# A nanobody against an archaeal eL8-family protein

The target is a protein from Nitrososphaerota with a ribosomal protein eL8/eL30/eS12/Gadd45 domain, and the sequence used may cover only that domain. Its site spans helices, a strand and loops, mixing hydrophobic side chains with polar and charged ones.

Target sequence: MAKLLEKTLKDAIKENNHVIGTKQVMSSIKSSKLVIISKSIPSSTIQQIEDNTKKENIPLLHFEGTSIMLGKLCGLQFRVSTISLKSLSNTNIQAILKESETK

Starting nanobody: QVQLQESGGGLVQPGGSLRLSCAASGFGSFSYLMSWVRQAPGEGREWVSDIYLGSGSTYYADSVKGRFTIARDNVKNTLYLLMDSLKSDDTAVYYCARALMTVGGGYEYQYWGQGTQVTVSS

Computed backbone of the complex, before any changes:
Amino acid sequence: MAKLLEKTLKDAIKENNHVIGTKQVMSSIKSSKLVIISKSIPSSTIQQIEDNTKKENIPLLHFEGTSIMLGKLCGLQFRVSTISLKSLSNTNIQAILKESETK
Amino acid sequence: QVQLQESGGGLVQPGGSLRLSCAASGFGSFSYLMSWVRQAPGEGREWVSDIYLGSGSTYYADSVKGRFTIARDNVKNTLYLLMDSLKSDDTAVYYCARALMTVGGGYEYQYWGQGTQVTVSS
């Protein structure tokens, strides 16, 4: 059940309220409202993202799929390993996090 | 629904070892973490260790680093705490807990086991 996440991703991209790419996301982490990562990321990179999001109090969502699948969920023609959303209400963040628990 | 049940506690001499187990159902989401938290008599709860179920990343309180190991078995849906070089200061009730990510990027424990007593005494 990723309908809310899919809608939120597609809306954020349409409105240019996002950052794609691990390095770009980490360099702008403080402006992020939610960071999403795919399973395709190497373990050392996952740990760096986890450490940075924890340090900056940014919620991190582990997407249950590959970078190809995350790119498709974003409505893009390319892989997405890491994406951050810059403008998102706390209510919407809570709803997305809760949606991810119910698999 | 998530259900948590700890076992493996007991009485052990200083320098001894124990393995705690936490039988859990509901392991499916990689967006949450599992923790061991302990509470000594008359004291508040003290965080011991975390594991992120998706990434497998582990973290430890300074008081237990190098002595305790958190591990998981996804086939058995079981969380472990391997405790070596036990000290009297490790005497506590040990709880496993499931934490959910908050909008502030932290975690709140939503489900707790009943606890298992560890007593380190000569």

All structures and binding outcomes here are computed predictions, and none comes from an assay. Numbering runs sequentially along each chain, without an antibody scheme. Edits are always to the binder, and each variant is built from and compared with the best design so far, called the reference.

At the start, the binder's CDR1 loop meets target K39, E64 and S100, and CDR2 meets target I46, E50 and D51. CDR3 lies across target P59, L60 and the helix running from N90 to E101.

## CDR3 and the acidic helix facing CDR2

The first variant is T102→M/G105→L, and predicted binding is greatly diminished. Binder T102 originally grazes target P59 and L97, and G105 grazes target N57, I58 and P59. The variant cannot be placed reliably, so crowding by the larger side chains is only a guess.

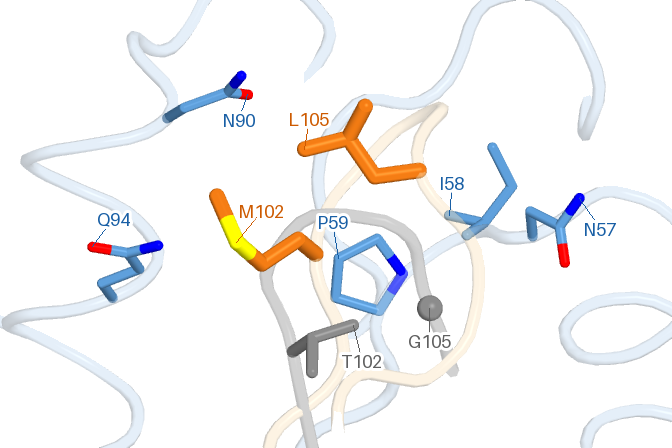
T102→M/G105→L near target N57, P59 and Q94, with old side chains gray, new ones orange and target residues blue. Here and below, any dashes link polar atoms that lie close in one sampled model; the discussion ignores those that don't recur across predictions.

Y52→R/V103→A leaves the nanobody a stronger predicted binder, and this becomes the reference. Like the tyrosine, R52 rests against target E50, but it adds salt bridges to E50 and D51, despite the target's positive K54 nearby. A103 keeps target N90 and I93 while losing Q94. Charge pairing may help, though neither edit is isolated.

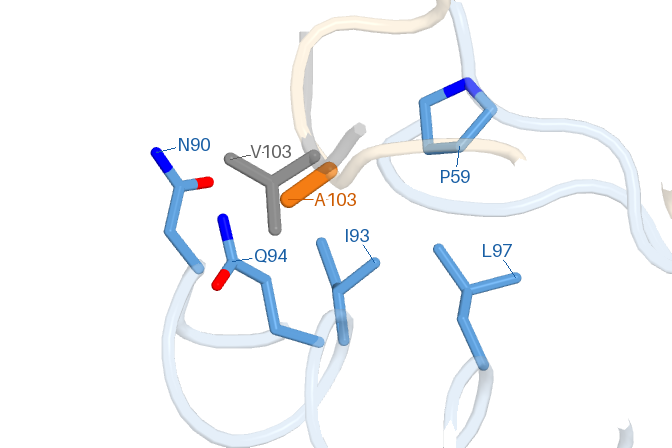
V103→A beside target N90, I93 and Q94.

The binder is altered by R52→K/A103→V, and its modelled grip stays about the same, so the reference stands. K52 still touches target E50 but forms neither salt bridge, while V103 trades target N90 for Q94. Either the bridges matter little or the valine compensates.

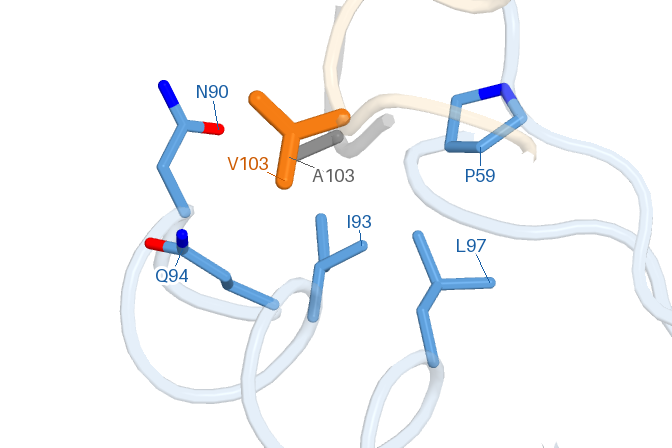
A103→V beside target N90, I93 and Q94.

## Around target H62, E64 and E101

The F30→L/L100→R variant, modelled with the target, appears to bind more strongly and becomes the reference. Where F30 touched only target E64, L30 also reaches K39 and H62, and its backbone hydrogen-bonds to E64. R100 keeps the leucine's contact with target E101 and adds a salt bridge, a natural match for an acidic neighbour.

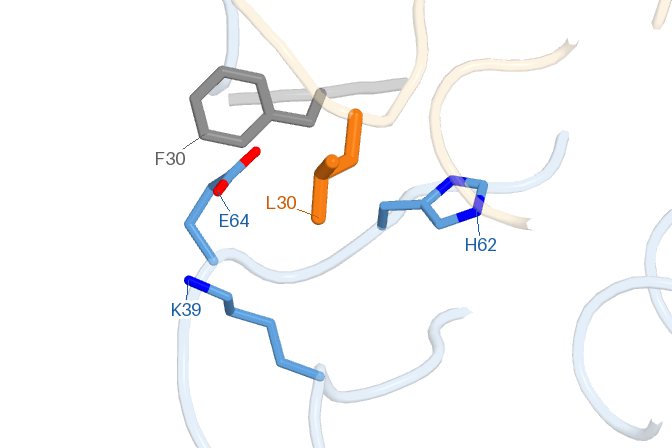
F30→L among target K39, H62 and E64.

## The E50 helix and the patch at target P59 and L97

With S55→A/M101→P, the complex is predicted to be about as tight as the reference, which is retained. Lacking a hydroxyl, A55 loses the side-chain hydrogen bond to target E50, but binder S57 gains one, perhaps in compensation. P101 keeps target L97 and gives up the methionine's contacts with P59 and L60.

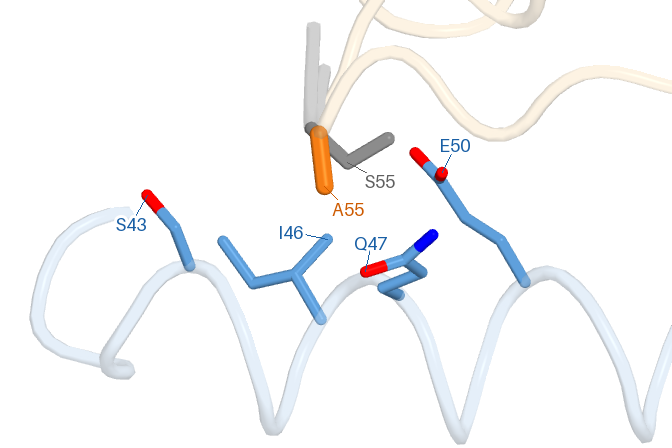
S55→A facing target I46, Q47 and E50.

Next comes Y59→N/T102→F, expected to bind far more weakly than the reference. No dependable pose emerges. Asparagine may be too short to keep the tyrosine's hydrogen bond to target D51, and phenylalanine may not fit where threonine brushed target P59 and L97.

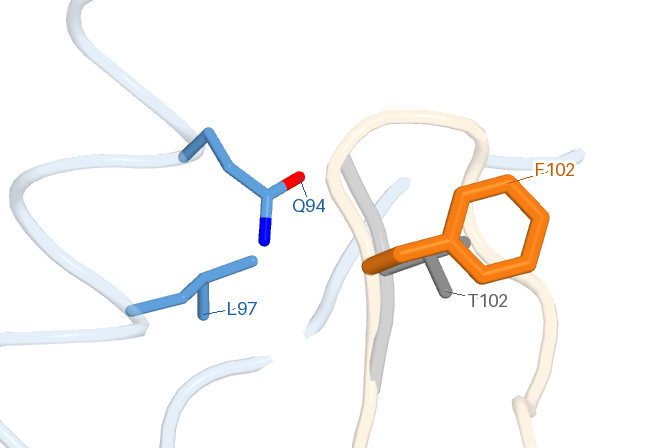
T102→F near target Q94 and L97.

## CDR1 and CDR3

Here the edits are S31→K/G105→M, and computed binding falls sharply. In the reference, S31 hydrogen-bonds to the backbone of target H62, and G105 skims the target's N57–P59 loop. Long side chains could disrupt either close approach, but the variant's placement is too uncertain to tell.

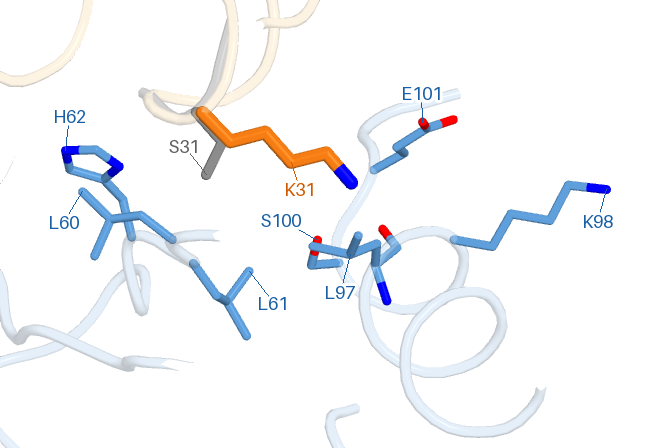
S31→K, laid onto the earlier design's pose, near target L60, L61 and H62.

L30→D/A103→Y makes for a much weaker predicted binder, with no trustworthy pose. Aspartate would replace leucine's packing with a negative charge beside target E64. Tyrosine would need much more room than alanine against target I93 and Q94. Either could be responsible.

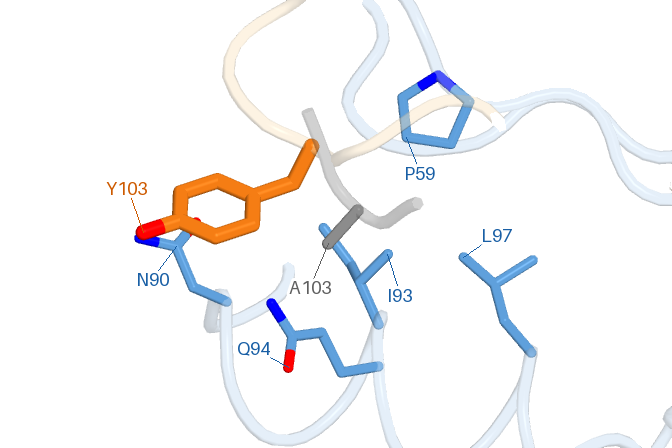
A103→Y near target N90, I93 and Q94.

Changing the binder by S29→K/M101→P tightens its predicted grip, and both edits are carried forward. S29 scarcely reached target E64, whereas K29 lies against both E64 and E101, a plausible setting for a positive charge even without a salt bridge. P101 only brushes target L60 and L97, where methionine packed. Proline also appeared in the earlier tie, which hints that lysine contributes without proving it.

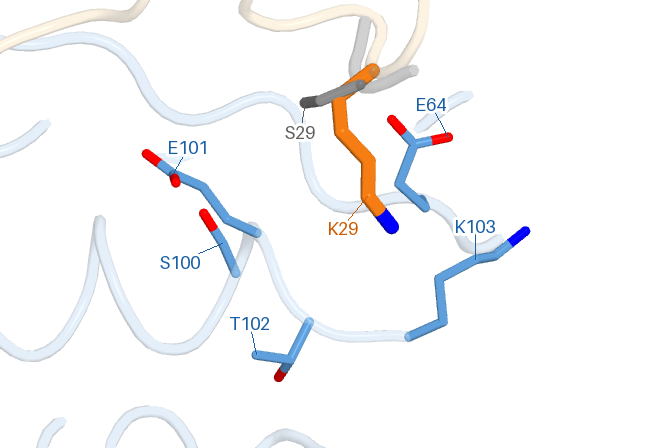
S29→K near target E64, S100 and E101.

## CDR2 between target I46 and H62

Modelled in complex, the S57→Y/G105→M variant looks a far weaker binder. Y57 keeps the serine's contact with target Q47, adds S43 and I46, and hydrogen-bonds to the S43 backbone. M105 grazes only target N57, and binder K29 loses target E64. The added contacts do not explain the drop, although every variant that enlarges G105 fares badly.

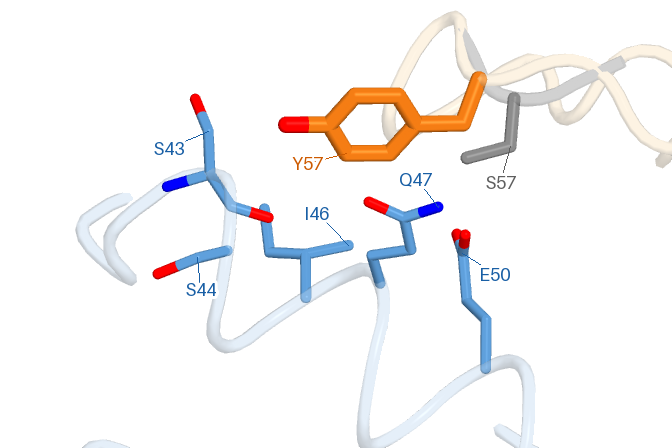
S57→Y along target S43, I46 and Q47.

The complex with G54→F/S55→T is computed to be much less tight than the reference, and its geometry is unresolved. G54 sat lightly against target I46, E50 and H62, while S55 touched I46 and Q47 and hydrogen-bonded to E50. A phenyl ring next to a branched threonine may overfill this space.

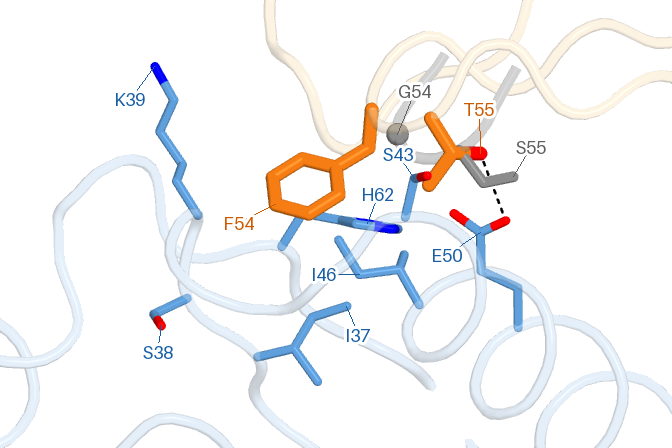
G54→F/S55→T near target I46, E50 and H62.

The next variant, S31→G/S55→M, is predicted to bind far more weakly than the reference. G31 loses the serine's hydrogen bond and packing at target H62. M55 lies against target S43 and I46 but gives up Q47 and the hydrogen bond to E50. Losing both small polar side chains probably costs more than the new packing returns.

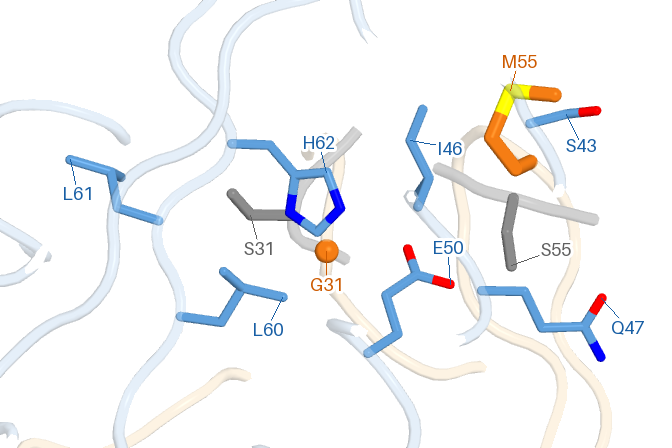
S31→G/S55→M with target S43, I46, E50 and H62.

With G54→A/Q110→H, predicted binding is enhanced, giving a new reference. Alanine's methyl group settles against target H62, which glycine hardly reached. H110, like the glutamine before it, only grazes target E101. The contacts point toward A54, but the two edits are not separated.

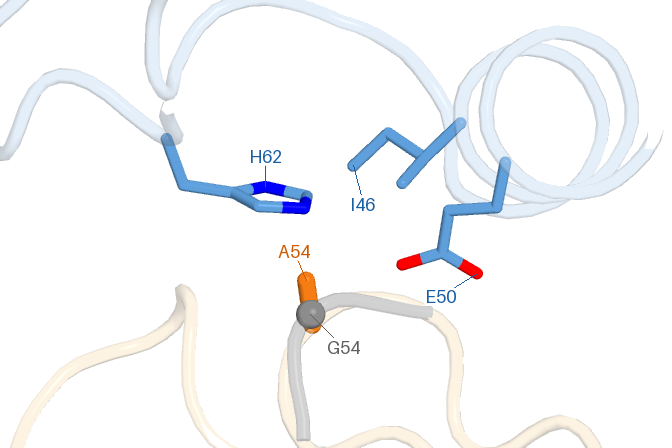
G54→A beside target I46, E50 and H62.

## Polar contacts of CDR1 and CDR2

Y32→F/S55→T leaves a weaker binder in the prediction. F32 rests on target E101 as the tyrosine did, and T55 keeps the serine's contacts with target I46, Q47 and E50, including the hydrogen bond. These contacts do not account for the loss.

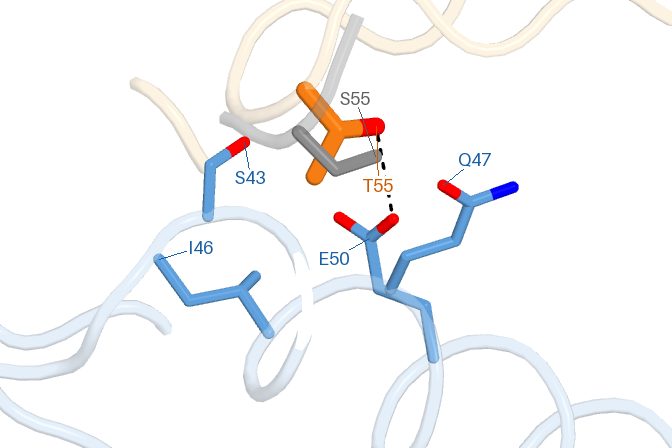
S55→T facing target I46, Q47 and E50.

The binder next takes L30→E/S57→K, and its modelled grip loosens greatly, with no reliable pose. Glutamate, like aspartate earlier, would put an acid where leucine packs against target E64. Lysine may also forfeit the serine's hydrogen bond to target Q47.

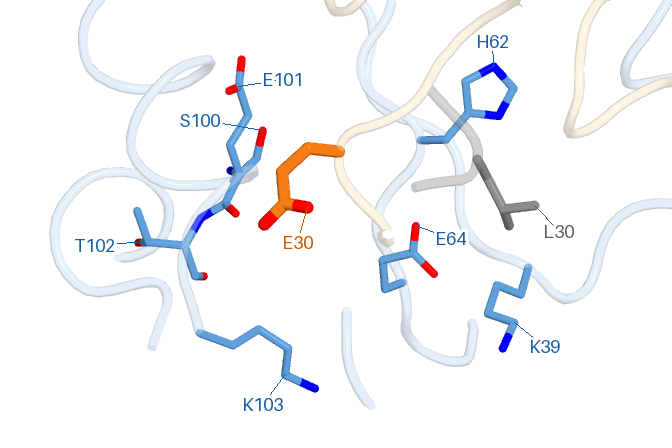
L30→E, laid onto the earlier design's pose, near target K39, H62 and E64.

The K29→S/S57→T variant, as modelled, binds much more weakly. S29 loses the lysine's packing against target E64 and E101, while T57 still touches target Q47 but no longer hydrogen-bonds to it. Binder R52 regains a salt bridge to target E50, apparently too little to compensate.

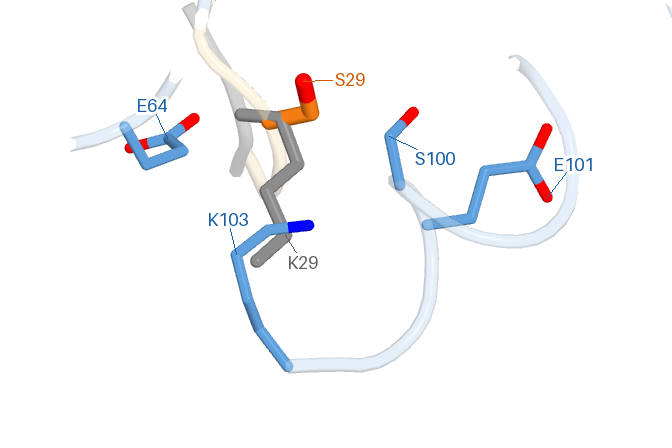
K29→S near target E64, S100 and E101.

With R52→S/G104→N, the predicted complex is far less tight than the reference. S52 replaces the arginine's packing on target E50 with a hydrogen bond, and N104, like glycine, just brushes target N57. Binder K29 also loses target E64 and E101, and binder L30 loses target K39, suggesting that the disturbance spreads to CDR1.

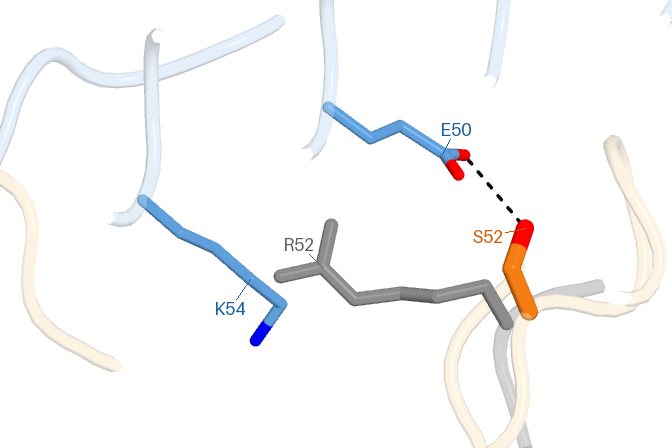
R52→S beside target E50 and K54.

## The whole interface

The best design is the reference established by G54→A/Q110→H. It carries S29→K/F30→L/Y52→R/G54→A/L100→R/M101→P/V103→A/Q110→H and is predicted to bind far better than the start, in a confidently modelled pose.

Final nanobody: QVQLQESGGGLVQPGGSLRLSCAASGFGKLSYLMSWVRQAPGEGREWVSDIRLASGSTYYADSVKGRFTIARDNVKNTLYLLMDSLKSDDTAVYYCARARPTAGGGYEYHYWGQGTQVTVSS

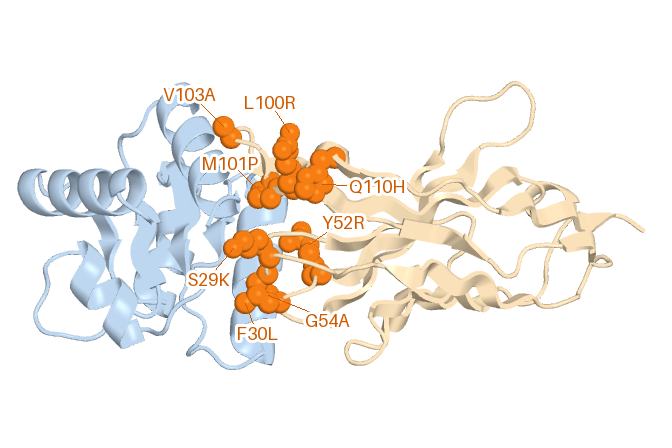
The final complex, with the target pale blue, the binder pale orange and side chains that differ from the start as orange spheres.

Because edits came in pairs, preferences at single positions are inferences. Around target E64 and E101, the predictions favor long, positive binder side chains, K29 and R100, alongside Y32. They also favor an aliphatic L30 against target K39, H62 and E64, and a small polar S31 bonded to the H62 backbone.

In CDR2 they favor a long basic residue at 52 against target E50, although the final R52 forms no salt bridge, and alanine at 54 against target H62. The hydroxyl-bearing S55, S57 and Y59 supply hydrogen bonds to target E50, Q47 and D51 respectively, though alanine at 55 appears tolerable. In CDR3, a small hydrophobic residue at 103 suits the helix around target I93.

On the binder, the predictions argue against acids at 30, replacing the serines at 31 and 57, shortening 52 or 59, enlarging 55, and placing bulky side chains at 54, 102, 103 or 105. A residue that only brushes this target does not necessarily have much room to grow.